# Side-chain substitutions in an antibody Fv against a tautomerase-like protein

The target was a 4-oxalocrotonate tautomerase-like domain-containing protein from Alphaproteobacteria.

Target sequence: MPHVMLHLAAGRSEAEKRRLADALADAVTAAIGSPADTISVAIEDVPMDDWPQFHRREIVARPALLFRPPGYTL

Starting Fv, numbered sequentially along each chain: VH: QVQLVQSGAEVKKPGASVKVSCKASGYYFDHYLINWMRQAPGQGLEWMGWIRAANGETTYADKFQGRVTFTLDTSISTAYMELSRLRSDDTAVYYCARGFKWGEIYFVAKWGQGTLVTVSS VL: DVVMTQSPLSLPVTLGQPASISCRSSQSLLNSIGLNMLHWYLQKPGQSPQLLIYLGIYFNWGVPDRFSGSGSGTDFTLKISRVEAEDVGVYYCMQALQTPATFGQGTKLEIK

Backbone model:
Amino acid sequence: MPHVMLHLAAGRSEAEKRRLADALADAVTAAIGSPADTISVAIEDVPMDDWPQFHRREIVARPALLFRPPGYTL
Amino acid sequence: QVQLVQSGAEVKKPGASVKVSCKASGYYFDHYLINWMRQAPGQGLEWMGWIRAANGETTYADKFQGRVTFTLDTSISTAYMELSRLRSDDTAVYYCARGFKWGEIYFVAKWGQGTLVTVSS
Amino acid sequence: DVVMTQSPLSLPVTLGQPASISCRSSQSLLNSIGLNMLHWYLQKPGQSPQLLIYLGIYFNWGVPDRFSGSGSGTDFTLKISRVEAEDVGVYYCMQALQTPATFGQGTKLEIK
Repeated sequence: MPHVMLHLAAGRSEAEKRRLADALADAVTAAIGSPADTISVAIEDVPMDDWPQFHRREIVARPALLFRPPGYTL
Repeated sequence: QVQLVQSGAEVKKPGASVKVSCKASGYYFDHYLINWMRQAPGQGLEWMGWIRAANGETTYADKFQGRVTFTLDTSISTAYMELSRLRSDDTAVYYCARGFKWGEIYFVAKWGQGTLVTVSS
Repeated sequence: DVVMTQSPLSLPVTLGQPASISCRSSQSLLNSIGLNMLHWYLQKPGQSPQLLIYLGIYFNWGVPDRFSGSGSGTDFTLKISRVEAEDVGVYYCMQALQTPATFGQGTKLEIK
């Protein structure tokens, strides 16, 4: 029962987010074989102005969860 | 909630200096830059530079180099802008603004309320 | 320095009608990773500027979706699909590609 939580800098349309959610679900099926009906995708906007604090709290502070590190640092 | 509260209006004579404070709250001060802009009465916005709260690194617009100094007091989450050898054309509202510079991205969103500095003889 | 040129400088609009503001830069604002380093601000009467659109196209948090940004490189447009009374103020574009950061002259939007 995979659940994908995507945090995304705010400012994209609902239509773009819907397309993104579908693409993420497809990628989960392709990578680990989960049936489509078992996959849920949530997208949460993060204000761009808050991204440095989000990055510290959710990325830098959680190294054991980070399977693909970002190519940027502060 | 994020707030930037600036010091009050100032009246100065030509040749004097002014120091404007910008007290930050509601966020981790050392994660961001503090930018400084100004706006002469009835005019547009002018960028003066920024200071990185984490380490005191500064960038000044060439126009102000040698007259402006940005400083910090991190113990009270406060940034300062000092402008020396004031002229009448330095009369403006001075703004601080929170931002960040992250790789190839420079971003500025939350502004203080502004500080009017009037330079007159 | 990168020169930012806005048009029009004065924009009287009837409530509920669309508005469009142009911003042109003296050189491309695309950075090395393909992002347009341009931001749009609104300064309402008696207030400090507030961010509306960043990187040319993205809505800042809490900005109504009747605002949209478009363009790339040197030519950028801010649109309001239906102008409301709260949209009154001066609109500025700012380039954030190179030092010094520079602003357009401003576009004053008024209800006629």

All structures and binding effects described here came from computation, and none was measured.

## Trial 1

Heavy-chain tyrosine 32 was changed to arginine, and heavy-chain phenylalanine 107 to tyrosine. Tyr32 had hydrogen-bonded to the target's Asp49 backbone and touched Pro52 and Gln53, while Phe107 had rested against target Met48 and Asp49.

Predicted affinity was essentially unaltered, and the starting design remained the template. Arg32 formed a salt bridge and Tyr107 a hydrogen bond with target Asp49, but the pose shifted, breaking heavy-chain hydrogen bonds to target Gln53 and Arg56. Gains and losses probably cancelled.

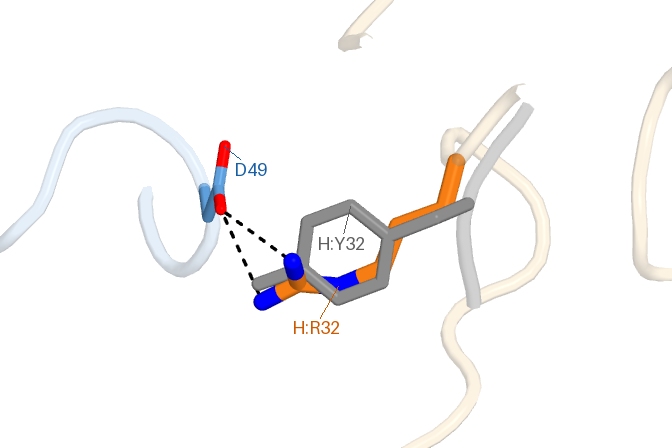
Heavy-chain tyrosine 32 (gray, overlaid on the new pose) to arginine (orange), beside target Asp49 (blue). These views use one predicted model apiece and draw its polar contacts as dashes; the text follows the consensus of the predictions, so the two can differ.

## Trial 2

In the light chain, tyrosine 54 was changed to tryptophan and tryptophan 61 to methionine. Tyr54, a framework residue, had hydrogen-bonded to the target's Ala10 backbone and leaned on Met48. Trp61 had covered target Asp45 and Pro47.

These substitutions were predicted to weaken binding. No reliable pose emerged, so crowding at position 54 and lost surface at 61 were only possible explanations.

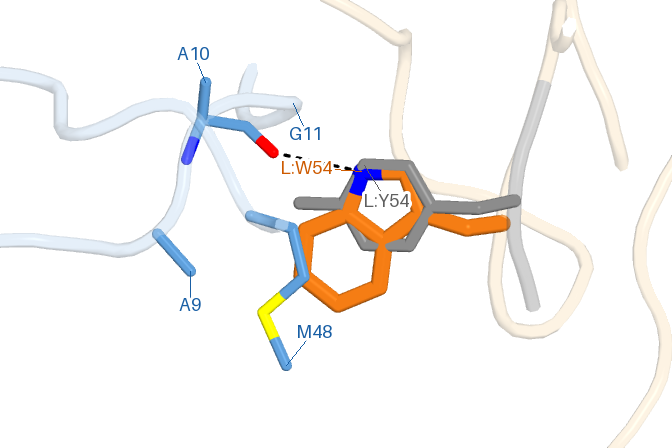
Light-chain tyrosine 54 to tryptophan, with target Ala9, Ala10, Gly11 and Met48.

## Trial 3

Light-chain tyrosine 54 to phenylalanine was paired with light-chain phenylalanine 59 to tyrosine. The old rings had met target Ala10 and Met48, and target Gly11, respectively.

For binding to the target, the pair was computed to be detrimental. The complex could not be modelled with confidence. Phenylalanine lacks tyrosine's hydroxyl, so the bond to Ala10 may have been lost, although position 59 could also have contributed.

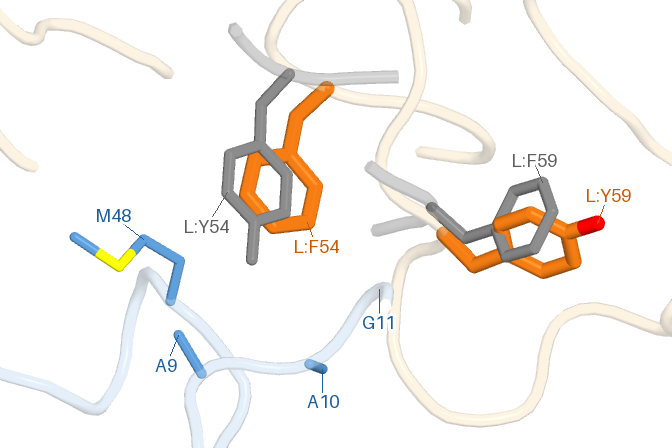
Light-chain tyrosine 54 to phenylalanine and phenylalanine 59 to tyrosine, near target Ala10, Gly11 and Met48.

## Trial 4

Light-chain tyrosine 54 was changed to valine, and light-chain tyrosine 58 to asparagine. Next to Tyr54's contact with target Ala10, Tyr58 in CDR-L2 had lain against target Gly11 and Arg12, hydrogen-bonding to the latter.

Predicted affinity was compromised. The new contacts were uncertain, but two shorter side chains plausibly left this target loop poorly covered.

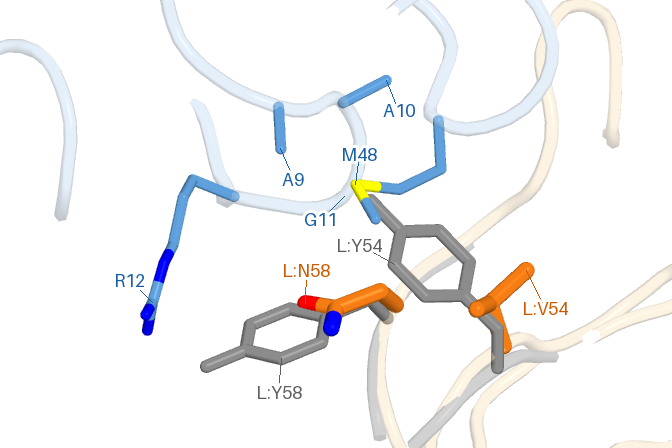
Light-chain tyrosine 54 to valine and tyrosine 58 to asparagine, with target Ala9 through Arg12 and Met48.

## Trial 5

Heavy-chain tyrosine 32 to histidine accompanied light-chain tyrosine 54 to proline. Each tyrosine had hydrogen-bonded to the target backbone, at Asp49 and Ala10 respectively.

The substitutions weakened modelled binding, and no dependable placement was obtained. Histidine has a shorter reach than tyrosine, and proline can distort a framework, so either could have been responsible.

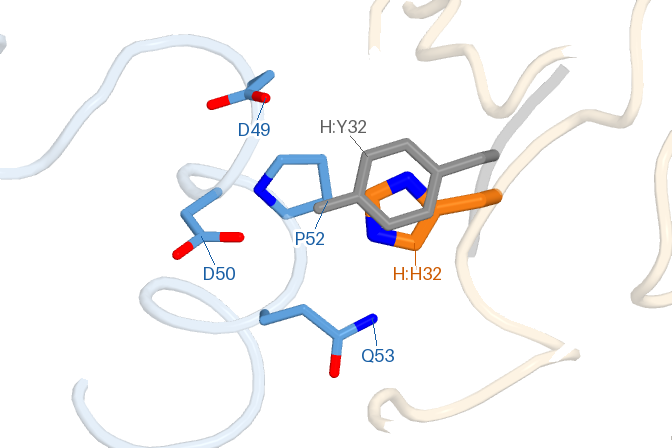
Heavy-chain tyrosine 32 to histidine, with target Asp49, Asp50, Pro52 and Gln53.

## Trial 6

Heavy-chain isoleucine 105 was changed to valine, and light-chain tyrosine 54 to serine. Ile105 in CDR-H3 had only grazed target Met48, whereas Tyr54 had packed against it.

As far as predicted binding went, the change was detrimental. The pose was unresolved. Losing the aromatic ring seemed a likelier cause than trimming a peripheral isoleucine, though the effects were not separated.

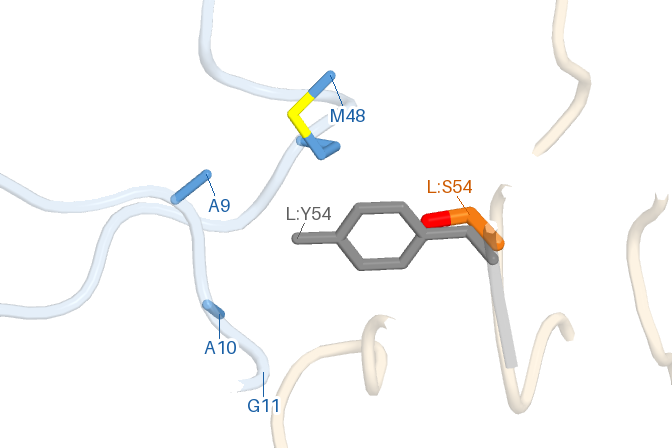
Light-chain tyrosine 54 to serine, near target Ala10 and Met48.

## Trial 7

In CDR-H1, heavy-chain tyrosine 28 was changed to glutamate and histidine 31 to glutamine. Tyr28 had touched target Gln53 and bonded to it through its own backbone. His31 had packed against and hydrogen-bonded to target Arg56.

Predicted affinity improved, and this variant became the template. Glu28 kept the backbone bond, and both it and heavy-chain Asp30 formed salt bridges with Arg56. Gln31 still engaged Arg56 and added a hydrogen bond to the target's Pro52 backbone. Placing negative charge around the arginine probably helped, as may the extra bond.

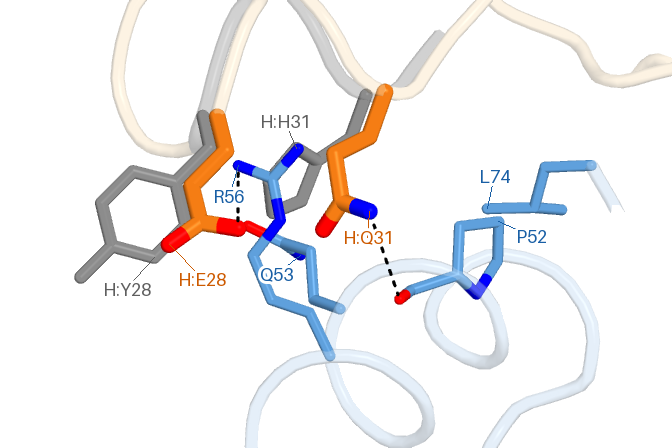
Heavy-chain tyrosine 28 to glutamate and histidine 31 to glutamine, with target Pro52, Gln53 and Arg56.

## Trial 8

In CDR-L2, light-chain isoleucine 57 was changed to glutamine and phenylalanine 59 to leucine. Ile57 had brushed target Gly11, and Phe59 had rested on it.

The pair was predicted to strengthen binding and was carried into the template. Both new residues made only marginal contact, while distant heavy-chain Tyr32 gained a hydrogen bond to target Gln53. The local contacts did not explain the improvement.

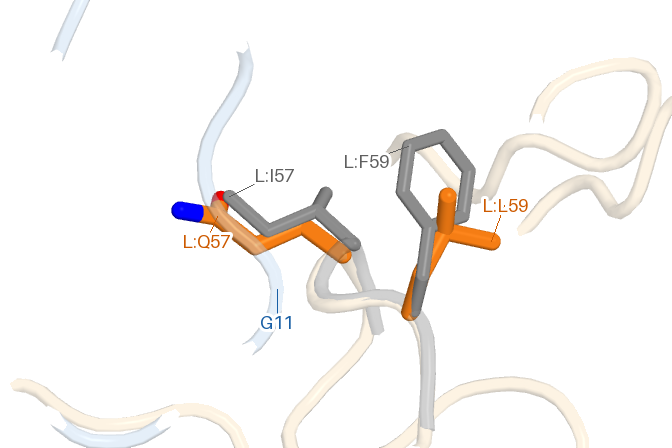
Light-chain isoleucine 57 to glutamine and phenylalanine 59 to leucine, beside target Gly11.

## Trial 9

Heavy-chain glutamine 31 was changed to glycine, and heavy-chain tyrosine 32 to valine. Together they had covered target Pro52, Gln53 and Arg56 and bonded to the backbone at Pro52 and Asp49.

For binding to the target, this was computed to be strongly detrimental. No trustworthy pose resulted. Neither replacement has a hydrogen-bonding side chain, and both are smaller, so CDR-H1 probably lost much of its hold.

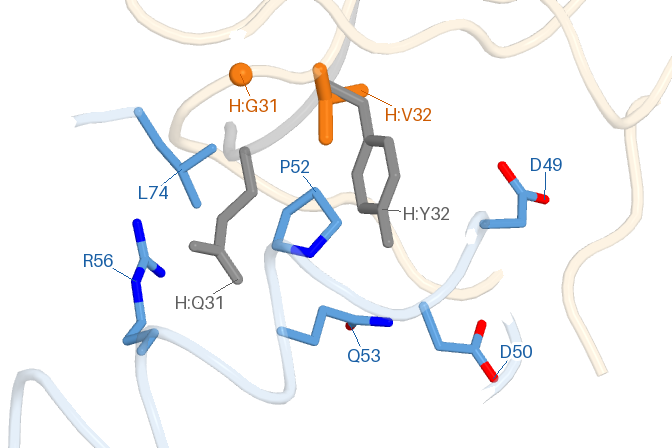
Heavy-chain glutamine 31 to glycine and tyrosine 32 to valine, overlaid on the template's pose near target Asp49, Pro52, Gln53 and Arg56.

## Trial 10

Heavy-chain tyrosine 32 to valine was combined with heavy-chain arginine 98 to asparagine. Both old residues had bonded to the target's Asp49 backbone, and Arg98 in CDR-H3 had formed salt bridges with target Asp49 and Asp50.

Predicted affinity was severely compromised, and the binding geometry was uncertain. A short, neutral asparagine would be unlikely to satisfy this acidic pair, although the valine alone might have accounted for the loss.

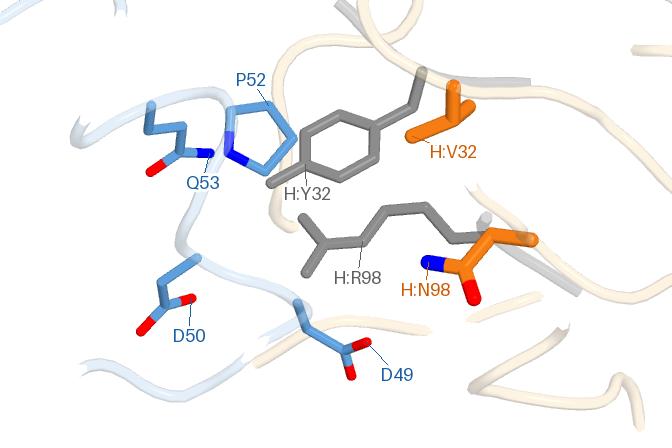
Heavy-chain tyrosine 32 to valine and arginine 98 to asparagine, with target Asp49, Asp50, Pro52 and Gln53.

## Trial 11

Heavy-chain tyrosine 32 was changed to isoleucine, and heavy-chain tryptophan 102 to glutamine. Tyr32 had engaged target Asp49, Pro52 and Gln53, while Trp102 in CDR-H3 had sat against target Trp51, Tyr72 and Leu74.

The substitutions were predicted to weaken binding greatly. Without a credible pose the cause stayed open, but isoleucine lacks tyrosine's reach and hydroxyl, and polar glutamine probably suited the hydrophobic patch poorly.

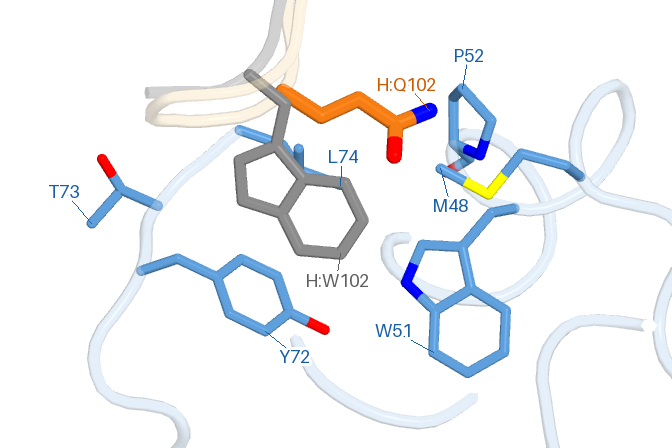
Heavy-chain tryptophan 102 to glutamine, near target Trp51, Tyr72 and Leu74.

## Trial 12

Heavy-chain glutamine 31 to threonine was paired with light-chain leucine 59 to histidine. Gln31 had bonded to the target's Pro52 backbone, and Leu59 had skimmed target Ala10 and Gly11.

As far as modelled binding went, the pair was detrimental. Thr31 hydrogen-bonded to target Arg56 but not to Pro52, and heavy-chain Tyr32 lost its bond to target Gln53. His59 stayed peripheral. The lost bonds may have outweighed the gains, which included a salt bridge from heavy-chain Glu28 to target Arg57.

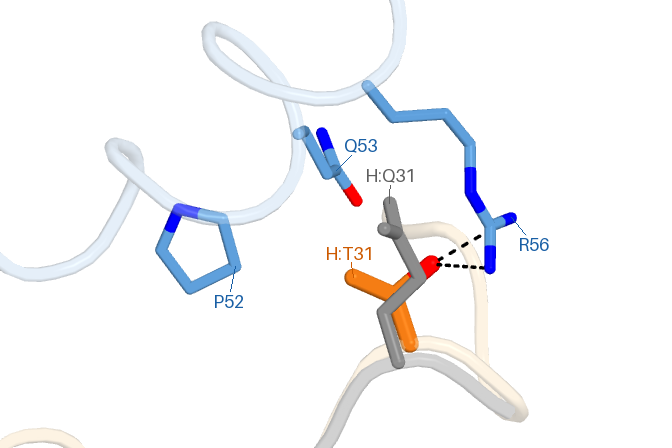
Heavy-chain glutamine 31 to threonine, with target Pro52, Gln53 and Arg56.

## Trial 13

Heavy-chain tryptophan 102 was changed to methionine, and heavy-chain glycine 103 to asparagine. Trp102 had contacted target Trp51, Tyr72 and Leu74, whereas Gly103 had scarcely reached target Thr73.

Predicted affinity improved, and both substitutions entered the template. Met102 kept all three hydrophobic partners. Asn103 touched target Tyr72 and hydrogen-bonded to the backbone of Gly71 and Thr73, while heavy-chain Phe100 gained contact with target Leu74. Flexible methionine probably preserved the packing while the new amide secured the loop.

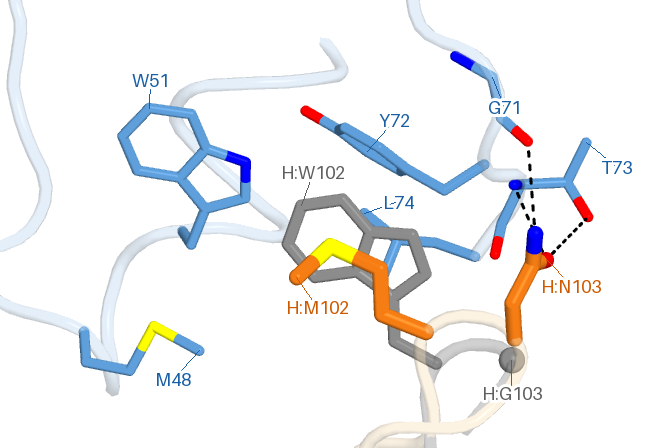
Heavy-chain tryptophan 102 to methionine and glycine 103 to asparagine, with target Trp51 and Gly71 through Leu74.

## Trial 14

Heavy-chain phenylalanine 107 was changed to valine, and light-chain tyrosine 58 to glutamate. Phe107 had packed against target Met48 and Asp49, and Tyr58 against target Gly11 and Arg12.

The substitutions sharply weakened computed binding. Val107 made no lasting contact, and Glu58 hardly met Arg12 despite their opposite charges. Charge attraction apparently could not replace the packing of two rings.

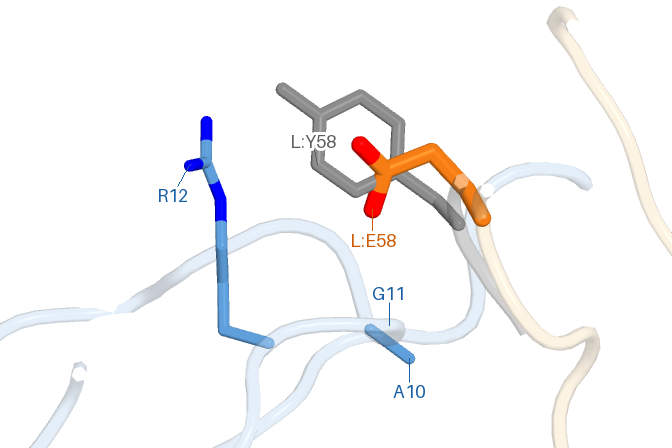
Light-chain tyrosine 58 to glutamate, with target Ala10, Gly11 and Arg12.

## Trial 15

Heavy-chain phenylalanine 107 to leucine and light-chain tyrosine 58 to glutamine replaced the same two rings, beside target Met48 and Arg12 respectively.

For binding to the target, the pair was predicted to be highly detrimental. Leu107 retained contact with target Met48 and Asp49, but Gln58 only brushed the loop and lacked the hydrogen bond to Arg12. This suggested that Tyr58 mattered, although CDR-H1 also lost contacts and leucine may have packed less well.

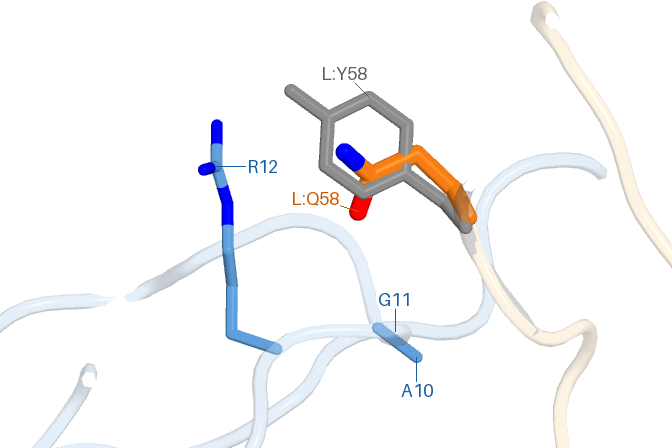
Light-chain tyrosine 58 to glutamine, with target Ala10, Gly11 and Arg12.

## Trial 16

Heavy-chain phenylalanine 100 was changed to methionine, and light-chain tyrosine 54 to arginine. Phe100 had spanned target Met48, Asp49, Pro52 and Leu74, while Tyr54 had bridged target Ala10 and Met48.

Predicted affinity was severely compromised. Arg54 reproduced both of the tyrosine's contacts, but Met100 reached only Met48 and Pro52, and heavy-chain Met102 lost target Trp51. Looser hydrophobic packing was a likely cause, possibly compounded by placing a charge beside Met48.

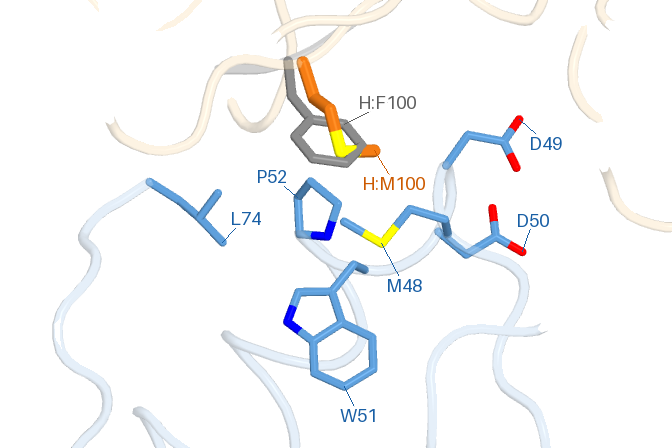
Heavy-chain phenylalanine 100 to methionine, with target Met48 through Pro52 and Leu74.

## The best design and the target's preferences

The best design was the template from trial 13: VH: QVQLVQSGAEVKKPGASVKVSCKASGYEFDQYLINWMRQAPGQGLEWMGWIRAANGETTYADKFQGRVTFTLDTSISTAYMELSRLRSDDTAVYYCARGFKMNEIYFVAKWGQGTLVTVSS VL: DVVMTQSPLSLPVTLGQPASISCRSSQSLLNSIGLNMLHWYLQKPGQSPQLLIYLGQYLNWGVPDRFSGSGSGTDFTLKISRVEAEDVGVYYCMQALQTPATFGQGTKLEIK

It carried heavy-chain Glu28, Gln31, Met102 and Asn103 with light-chain Gln57 and Leu59. Its predicted binding was far better than that of the starting design, and its interface was modelled with moderate confidence.

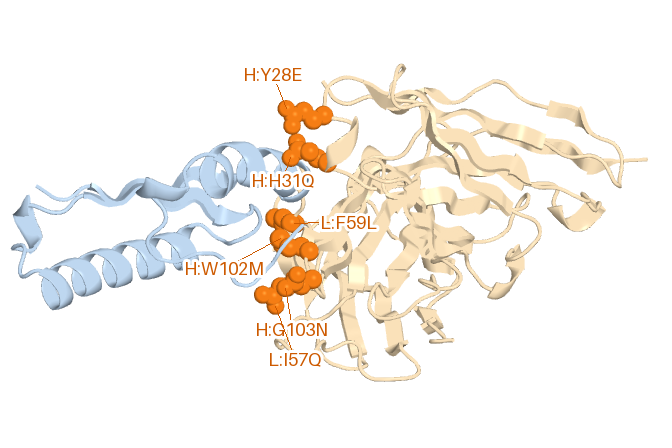
The final complex, with the target pale blue, the binder pale orange and the substituted side chains as orange spheres.

Because substitutions came in pairs, preferences at single positions remained inferences. In the heavy chain, the predictions favored acidic residues at 28 and 30 facing target Arg56, and Tyr32 and Arg98 at the target's acidic Asp49 and Asp50 patch. They also favored amides at 31 and 103 that could bond to the target backbone. Hydrophobic packing came from phenylalanines at 100 and 107 around target Met48, with methionine serving at 102.

In the light chain, the predictions favored tyrosines at 54 and 58, offering both rings and hydrogen bonds to the target loop from Ala10 to Arg12, with Trp61 alongside. Every variant lacking light-chain Tyr54 fared worse. The changes to avoid were those that shrank the central aromatic residues, removed the positive charge facing the target's aspartates, or gave up hydrogen bonds to its backbone.